# Fitting a nanobody to an archaeal DUF4258 protein

How does a binder grip a strand on which oily side chains sit beside charged ones? It has to cover the hydrophobic surface while leaving the polar groups, backbone included, with water or a new partner. That is the problem posed by this site on an archaeal DUF4258 domain-containing protein.

Target sequence: MRNIIFEIIDKTGRKIHLSKERWGKHIRLLHPEIIKPEEVAEVLKKPEIINESDRGENVRWYYKYDKRRKEYFKVSVKYLNGTGYVITAHYTRKIE

Starting nanobody: EVQLVESGGGLVQAGGSLRLSCVASGITVSKSILAWYRQPPGNERDWVATISKHFILYADSVKGRFTVSRDNAKNTLYLQMNSLEPEDTATYYCWDFRNLIWGQGTLVTVSS

Computed backbone of the complex, before any changes:
Amino acid sequence: MRNIIFEIIDKTGRKIHLSKERWGKHIRLLHPEIIKPEEVAEVLKKPEIINESDRGENVRWYYKYDKRRKEYFKVSVKYLNGTGYVITAHYTRKIE
Amino acid sequence: EVQLVESGGGLVQAGGSLRLSCVASGITVSKSILAWYRQPPGNERDWVATISKHFILYADSVKGRFTVSRDNAKNTLYLQMNSLEPEDTATYYCWDFRNLIWGQGTLVTVSS
């Protein structure tokens, strides 16, 4: 049995999942404006920006601009042994 | 401070090619996250392509036909547009994601 809301292939061909724990206990609690996990998946599939951490943390940041909010929807992903998992998602005007 | 100046637009026949330039000042293109957007007549601006340190991303509608590149010595971002279609008719803008700055735009018209 998996505790996973989705598992998808991102824009660059890499597998990423979002767990029920990260969705419920982190994203929904800290960023209640993000209502649907499908919004997270869409940014991973169709990002406008991908950046990587320069500090060897195996973290990628995916961004898509939201014209109505005038902010970026940012999804943070950590890769462990070739598989990515969503750390968090939130709206921001700042790009890492 | 930061300025982006687009050029290279013009009238071209369907199937043709153009190269757009975006000359930057106040930033270093090689260290920036820059994009091309386009605004078709009477429509909103649409994302076309982004270049960052590690990634180049394209909208599905232009993938395989358009190529983004940069010339660090000239501090210039390029958009090479091949196999142009009438649907590519738009004003093309350069965008700096961090400074939230647009260029003035350059018009591309593709005739059939």

All structures and binding effects here come from computation, with nothing measured. Residues are numbered sequentially along each chain rather than by an antibody scheme.

At the start, the binder's CDR2 loop lies along the target strand from Glu48 to Glu52, while CDR3 reaches target Tyr72 and Ile95. Each round alters the working design, meaning the best so far, and only an improvement replaces it.

## The target strand and the loops around it

Q: Round 1 puts leucine in place of Phe55, isoleucine in place of Leu57 and methionine in place of Arg98. The first two, in CDR2, rest on target Ile50 and its neighbours, while Arg98 in CDR3 hydrogen-bonds to the backbone of target Ile95 and Glu96. Do we lose affinity?

A: Yes, predicted affinity falls. The variant has no reliable placement on the target, and no single change can be blamed.

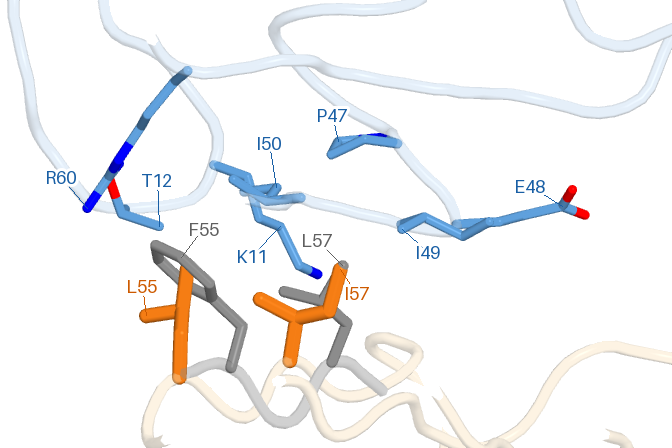
Isoleucine in place of Leu57 and leucine in place of Phe55 near target Pro47 to Ile50, with old side chains gray, new ones orange and target residues blue. Only one of the repeated predictions is pictured each time, with dashes for its possible hydrogen bonds; the discussion ignores those that don't recur across predictions.

Q: Binder His54 in CDR2 only grazes target Glu52 and Asp54. Is arginine in place of His54 a gain-of-affinity change?

A: Yes, predicted affinity improves, and arginine joins the working design. It forms a salt bridge with target Glu52, which plausibly outweighs the nearby positive charge of target Arg60. Binder Thr50 also takes over from Ile33 in touching target Ile49.

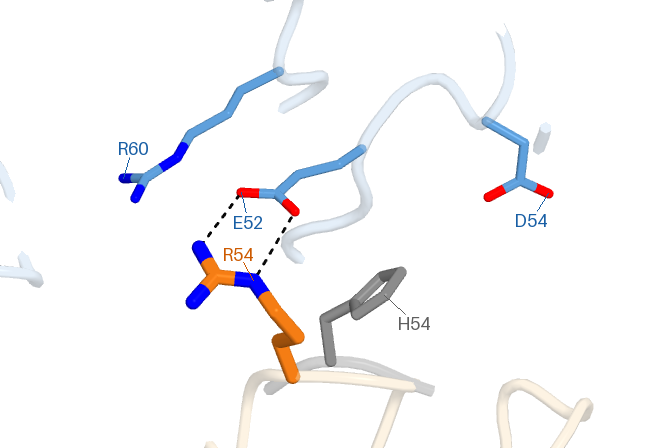
Arginine in place of His54, with target Glu52, Asp54 and Arg60.

Q: Binder Ile33 in CDR1 now rests against target Asn51. How does a variant with methionine in place of Ile33 bind compared with the working design?

A: It is predicted to bind far more weakly, with no dependable pose. The longer side chain may not fit among its present neighbours.

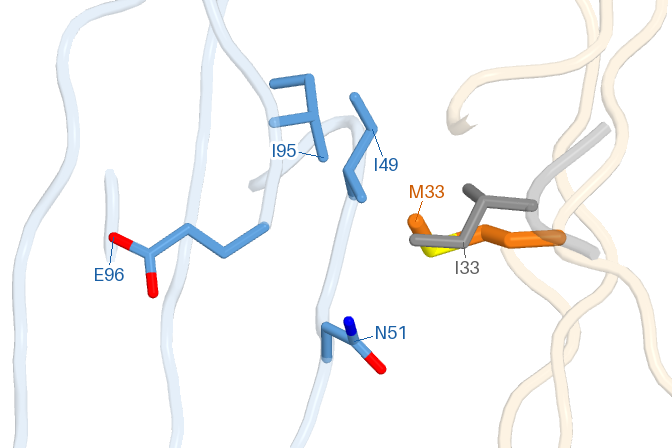
Methionine in place of Ile33, with target Ile49, Asn51 and Ile95.

Q: Round 4 puts leucine in place of Thr50, glycine in place of Arg54 and tyrosine in place of Phe97. Thr50 in CDR2 hydrogen-bonds to the target's Glu48 backbone, Arg54 pairs with target Glu52, and Phe97 in CDR3 covers target Ile49, Tyr72 and Ile95. Do we lose affinity?

A: Yes, computed affinity drops sharply, and the pose is uncertain. Leucine lacks the hydroxyl and glycine the charge of the old residues, but the three effects cannot be separated.

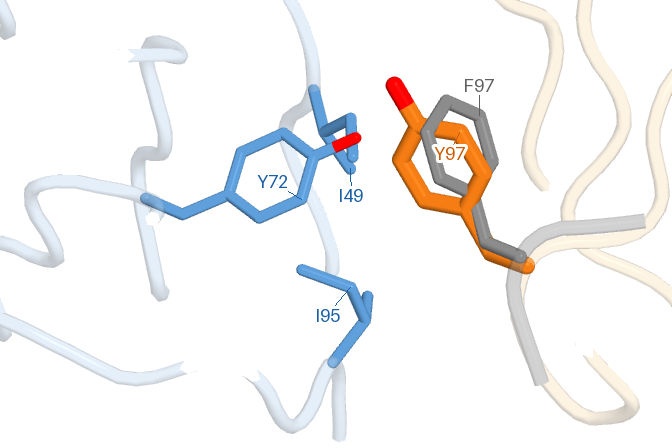
Tyrosine in place of Phe97, laid onto the earlier design's pose, with target Ile49, Tyr72 and Ile95.

Q: Binder Arg98 now merely brushes target Asn51, Ile95 and Glu96. Does leucine in place of Arg98 gain affinity?

A: No, it reduces predicted affinity. Leucine keeps only a faint contact with target Ile95. A positive charge near target Glu96 may help even without a steady bond.

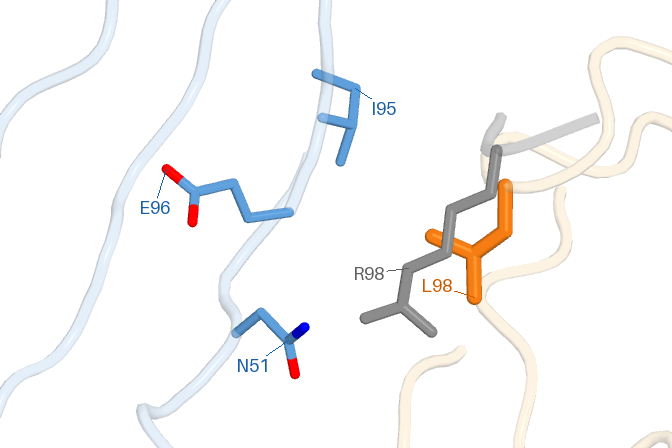
Leucine in place of Arg98, with target Asn51, Ile95 and Glu96.

Q: Round 6 puts valine in place of Ile33, phenylalanine in place of Leu57 and phenylalanine in place of Arg98. Ile33 meets target Asn51, Leu57 lies against target Lys11 and Pro47 through Ile50, and Arg98 makes only its light contacts. How does this variant compare?

A: Its modelled binding is much weaker, with no trustworthy pose. A ring might crowd the space that Leu57 fills, though that change is not isolated.

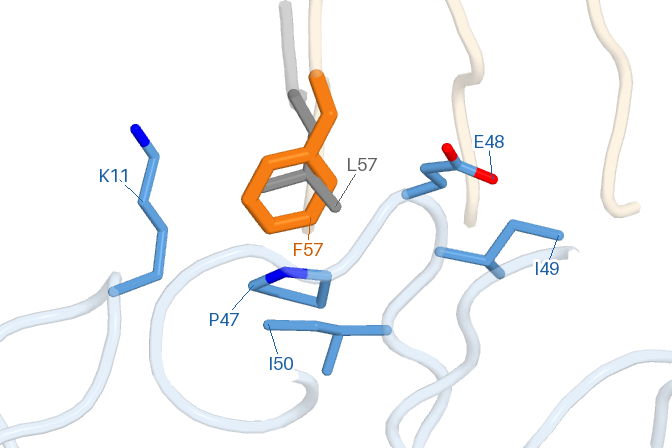
Phenylalanine in place of Leu57, with target Lys11 and Pro47 to Ile50.

## The patch around target Ile50

Q: Binder Phe55 lies against target Thr12, Ile50, Glu52 and Arg60. If we put arginine in place of Phe55, do we lose affinity?

A: Yes, predicted affinity falls steeply. Arginine still touches target Ile50 and makes a salt bridge with Glu52, but it sits near the like charge of target Arg60, and binder Ser52 loses its bond to the target backbone. The new ion pair apparently cannot repay those costs.

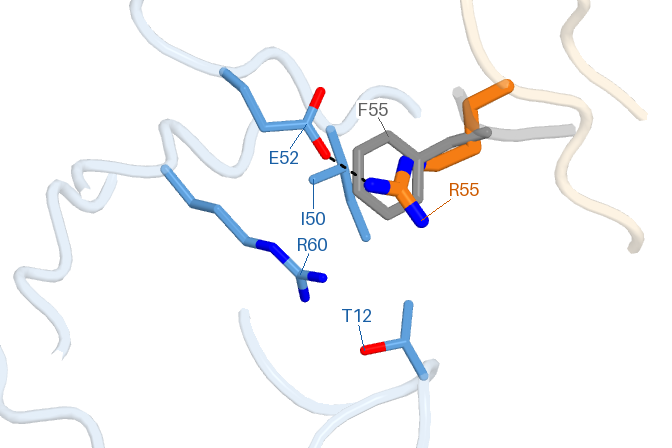
Arginine in place of Phe55, with target Thr12, Ile50, Glu52 and Arg60.

Q: On the same patch, is uncharged methionine in place of Phe55 a gain-of-affinity change?

A: No, computed affinity declines, even though binder Arg54 gains a salt bridge with target Asp54. Methionine touches only target Ile50, suggesting that the ring's breadth matters as well as its oiliness.

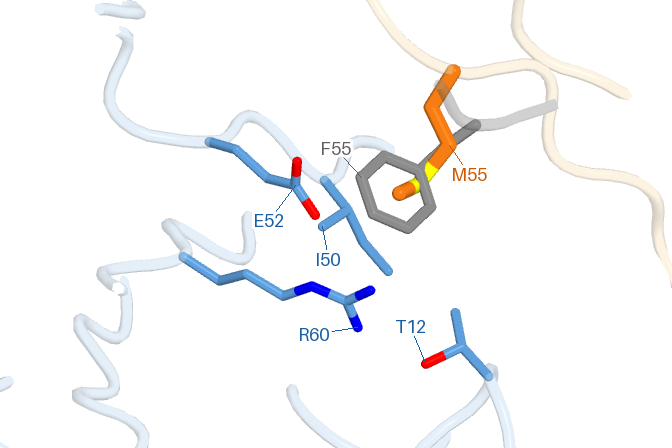
Methionine in place of Phe55, with target Thr12, Ile50, Glu52 and Arg60.

## The CDR3 rim and the central strand

Q: Binder Leu100 in CDR3 has no lasting contact with the target. How does a variant with arginine in place of Leu100 bind?

A: It is predicted to bind more tightly and becomes the working design. The long side chain hydrogen-bonds to the backbone of target Arg93, probably adding an anchor that leucine cannot supply.

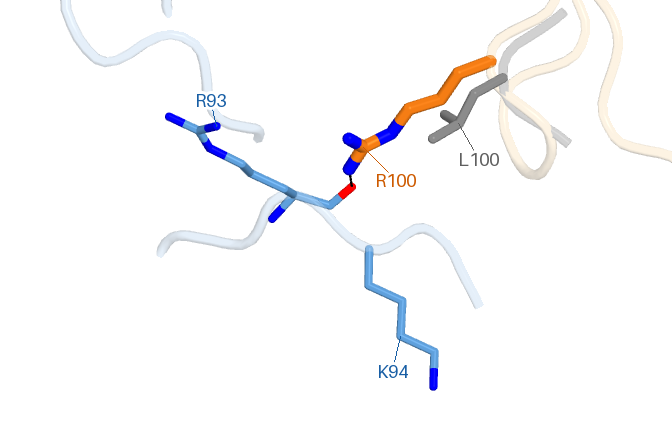
Arginine in place of Leu100, with target Arg93 and Lys94.

Q: With Arg100 carried forward, binder Ile33 still leans on target Asn51. If we again put methionine in place of Ile33, do we lose affinity?

A: Yes, the predicted loss is again large, and no clear pose emerges to explain it.

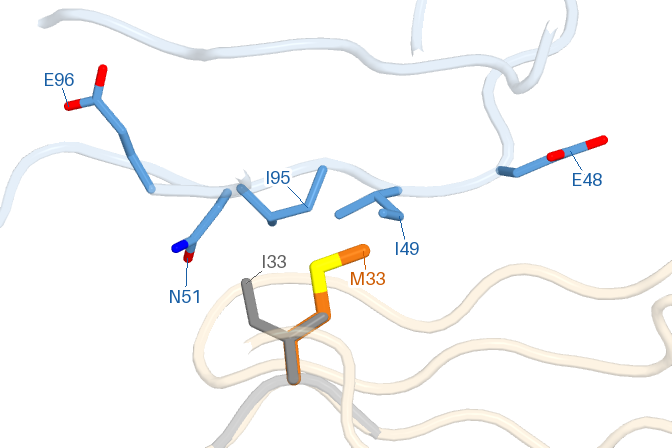
Methionine in place of Ile33, laid onto the earlier design's pose, with target Ile49, Asn51 and Ile95.

Q: Binder Ser52 in CDR2 hydrogen-bonds to the backbone of target Ile50. Does asparagine in place of Ser52 gain affinity?

A: No, it lowers modelled affinity. Asparagine keeps that bond and adds one to target Asn51, while binder Asp60 loses a salt bridge with target Lys46. The local contacts do not explain the decline.

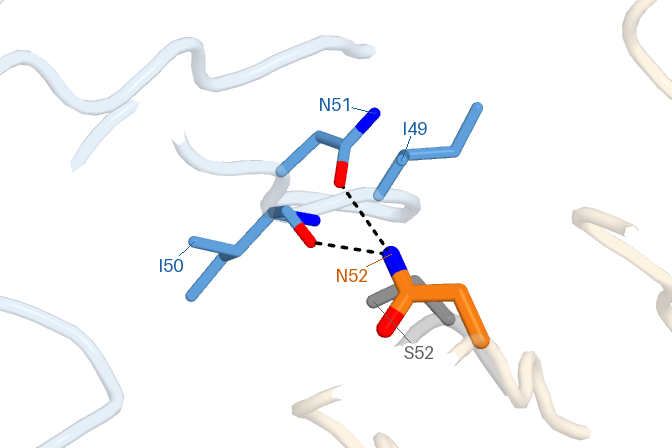
Asparagine in place of Ser52, with target Ile49, Ile50 and Asn51.

Q: Binder Phe55 still spans target Thr12, Ile50, Glu52 and Arg60. How does isoleucine in place of Phe55 compare?

A: The variant is expected to bind more weakly. Isoleucine reaches target Ile50 and Glu52 but misses Thr12 and Arg60, and nearby hydrogen bonds rearrange. Like methionine, it seems to cover too little of the patch.

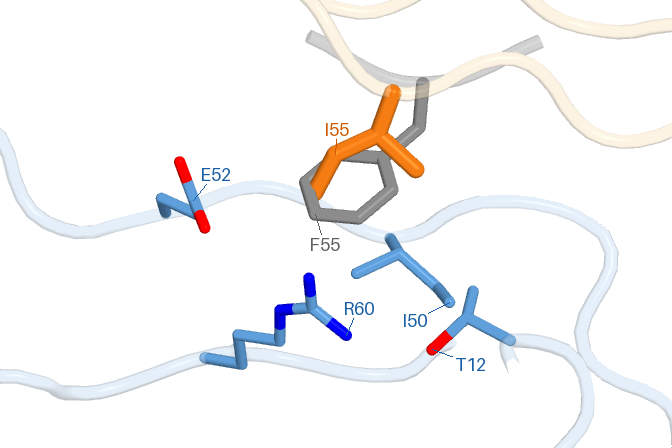
Isoleucine in place of Phe55, with target Thr12, Ile50, Glu52 and Arg60.

Q: Round 13 puts asparagine in place of Ser52, asparagine in place of Arg98 and phenylalanine in place of Arg100. The old residues hydrogen-bond to the target backbone at Ile50, Glu96 and Arg93, respectively. Do we lose affinity?

A: Yes, predicted affinity falls greatly, leaving no credible pose. Disturbing several backbone anchors together is a likely cause, though each one's share is unknown.

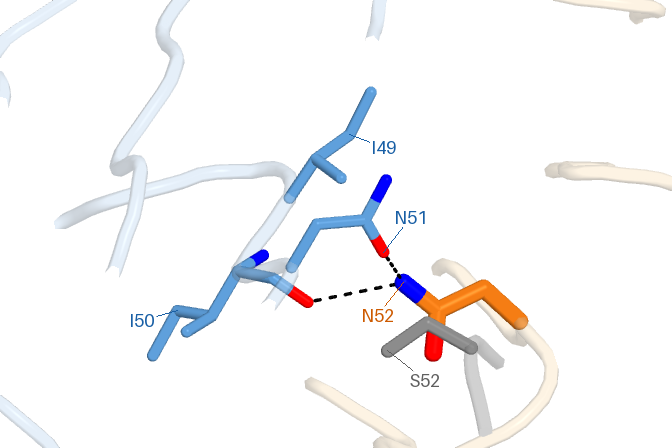
Asparagine in place of Ser52, with target Ile49, Ile50 and Asn51.

## The surface around target Ile49 and Glu52

Q: Binder Thr50 bonds to the backbone of target Glu48 and touches target Ile49. Is serine in place of Thr50 a gain-of-affinity change?

A: No, it reduces computed affinity. Serine preserves the hydrogen bond but loses touch with target Ile49, presumably because it lacks threonine's methyl group.

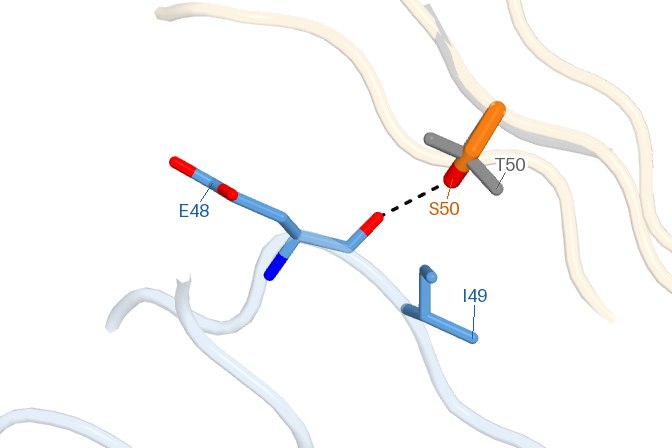
Serine in place of Thr50, with target Glu48 and Ile49.

Q: Round 15 combines methionine in place of Ile33, serine in place of Thr50 and tryptophan in place of Phe97. Ile33 touches target Asn51, Thr50 meets target Glu48 and Ile49, and Phe97 covers target Ile49, Tyr72 and Ile95. How does this variant bind?

A: It is predicted to bind more tightly, and all three changes are carried forward. Trp97 keeps the old ring's partners, adds target Glu48, Lys64 and Tyr65, and makes a backbone hydrogen bond to target Tyr72. Met33 spans target Ile49, Asn51 and Ile95, while Ser50 retains both of threonine's contacts.

Methionine and serine each hurt the prediction alone, so context matters. Perhaps the smaller serine makes room for the larger residues, but tryptophan is not tested alone and the credit belongs to the combination.

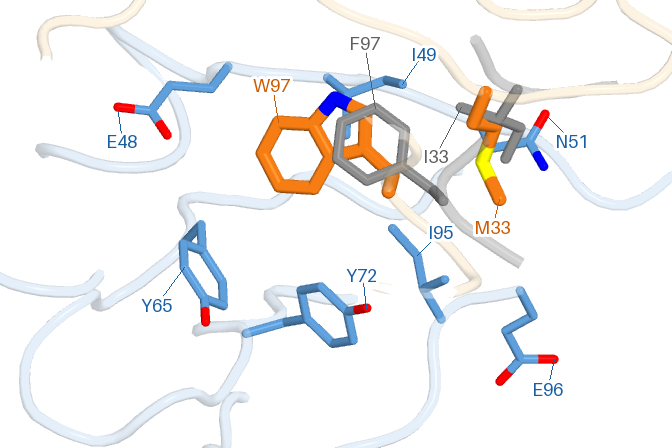
Tryptophan in place of Phe97 and methionine in place of Ile33, with target Ile49, Asn51, Tyr65, Tyr72 and Ile95.

Q: Binder Arg54 lies against target Glu52 and pairs with its charge. If we restore histidine in place of Arg54, do we lose affinity?

A: No, predicted affinity is about the same, and the working design keeps arginine. Histidine touches target Glu52 without the salt bridge, which may matter less now that other parts of the interface have changed.

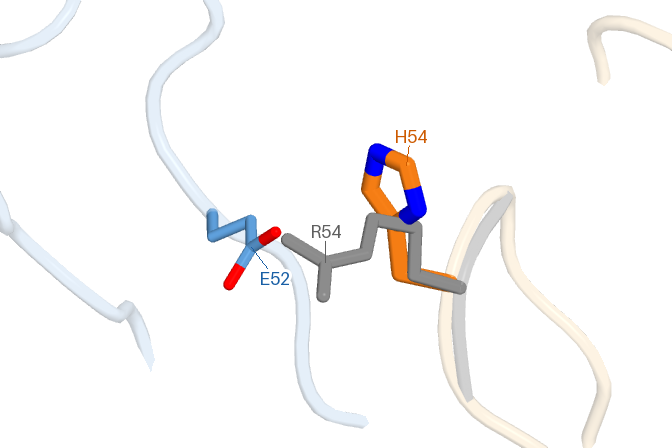
Histidine in place of Arg54, with target Glu52.

## CDR3 beside target Lys70 and Tyr72

Q: Binder Arg100 now bonds to the backbone of target Lys70 and rests on target Tyr72. Does restoring leucine in place of Arg100 gain affinity?

A: No, it greatly reduces predicted affinity. Leucine finds no stable partner, binder Glu44 loses its salt bridge with target Lys67, and binder Trp97 loses contact with target Lys64. Arginine may steady this whole side of the interface.

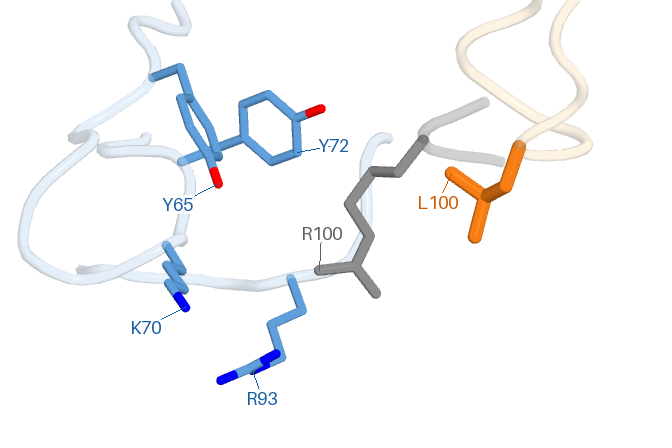
Leucine in place of Arg100, with target Tyr65, Lys70, Tyr72 and Arg93.

Q: Starting from those same contacts, how does a variant with threonine in place of Arg100 bind?

A: Its modelled binding is far weaker. Threonine makes no persistent contact, and binder Trp95 and Trp97 lose target Tyr65 and Lys64, respectively. Polarity alone seems insufficient without arginine's reach or charge.

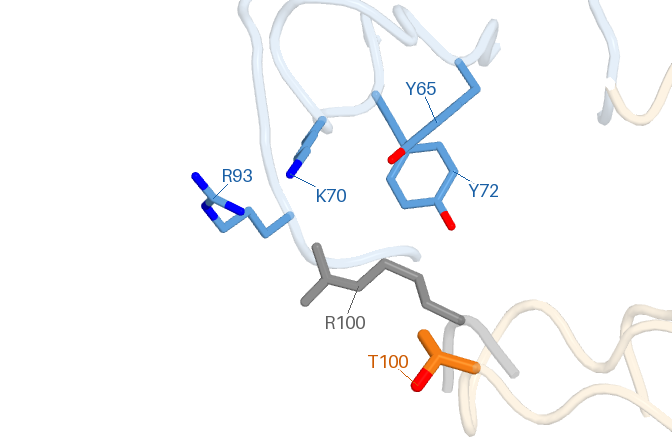
Threonine in place of Arg100, with target Tyr65, Lys70, Tyr72 and Arg93.

## The whole interface

The best design comes from round 15 and carries Met33, Ser50, Arg54, Trp97 and Arg100. It is predicted to bind far better than the start, with a confidently modelled interface.

Final nanobody: EVQLVESGGGLVQAGGSLRLSCVASGITVSKSMLAWYRQPPGNERDWVASISKRFILYADSVKGRFTVSRDNAKNTLYLQMNSLEPEDTATYYCWDWRNRIWGQGTLVTVSS

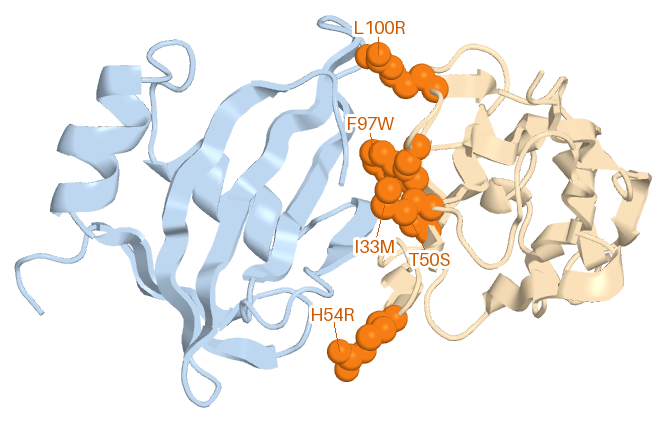
The final complex, with the target pale blue, the binder pale orange and side chains that differ from the start as orange spheres.

The predictions favor broad hydrophobic cover over target Ile49, Tyr72 and Ile95, supplied by binder Trp97, Met33 and Ser50 as a set. Around target Ile50, they favor an aromatic ring at binder position 55, with Leu57 retained beside it. Small hydroxyl side chains at binder positions 50 and 52 bond to the strand's backbone.

At the rim, they favor a long, positive hydrogen-bond donor at binder position 100 and arginine over leucine at 98, while 54 accepts arginine or histidine in the final setting. The binder's framework contributes salt bridges from Glu44 to target Lys67 and from Asp60 to target Lys11.

In the binder, the predictions argue against replacing the Phe55 ring with a charged or aliphatic side chain, shortening Arg100, enlarging Ser52 to asparagine, or introducing Met33 or Ser50 alone.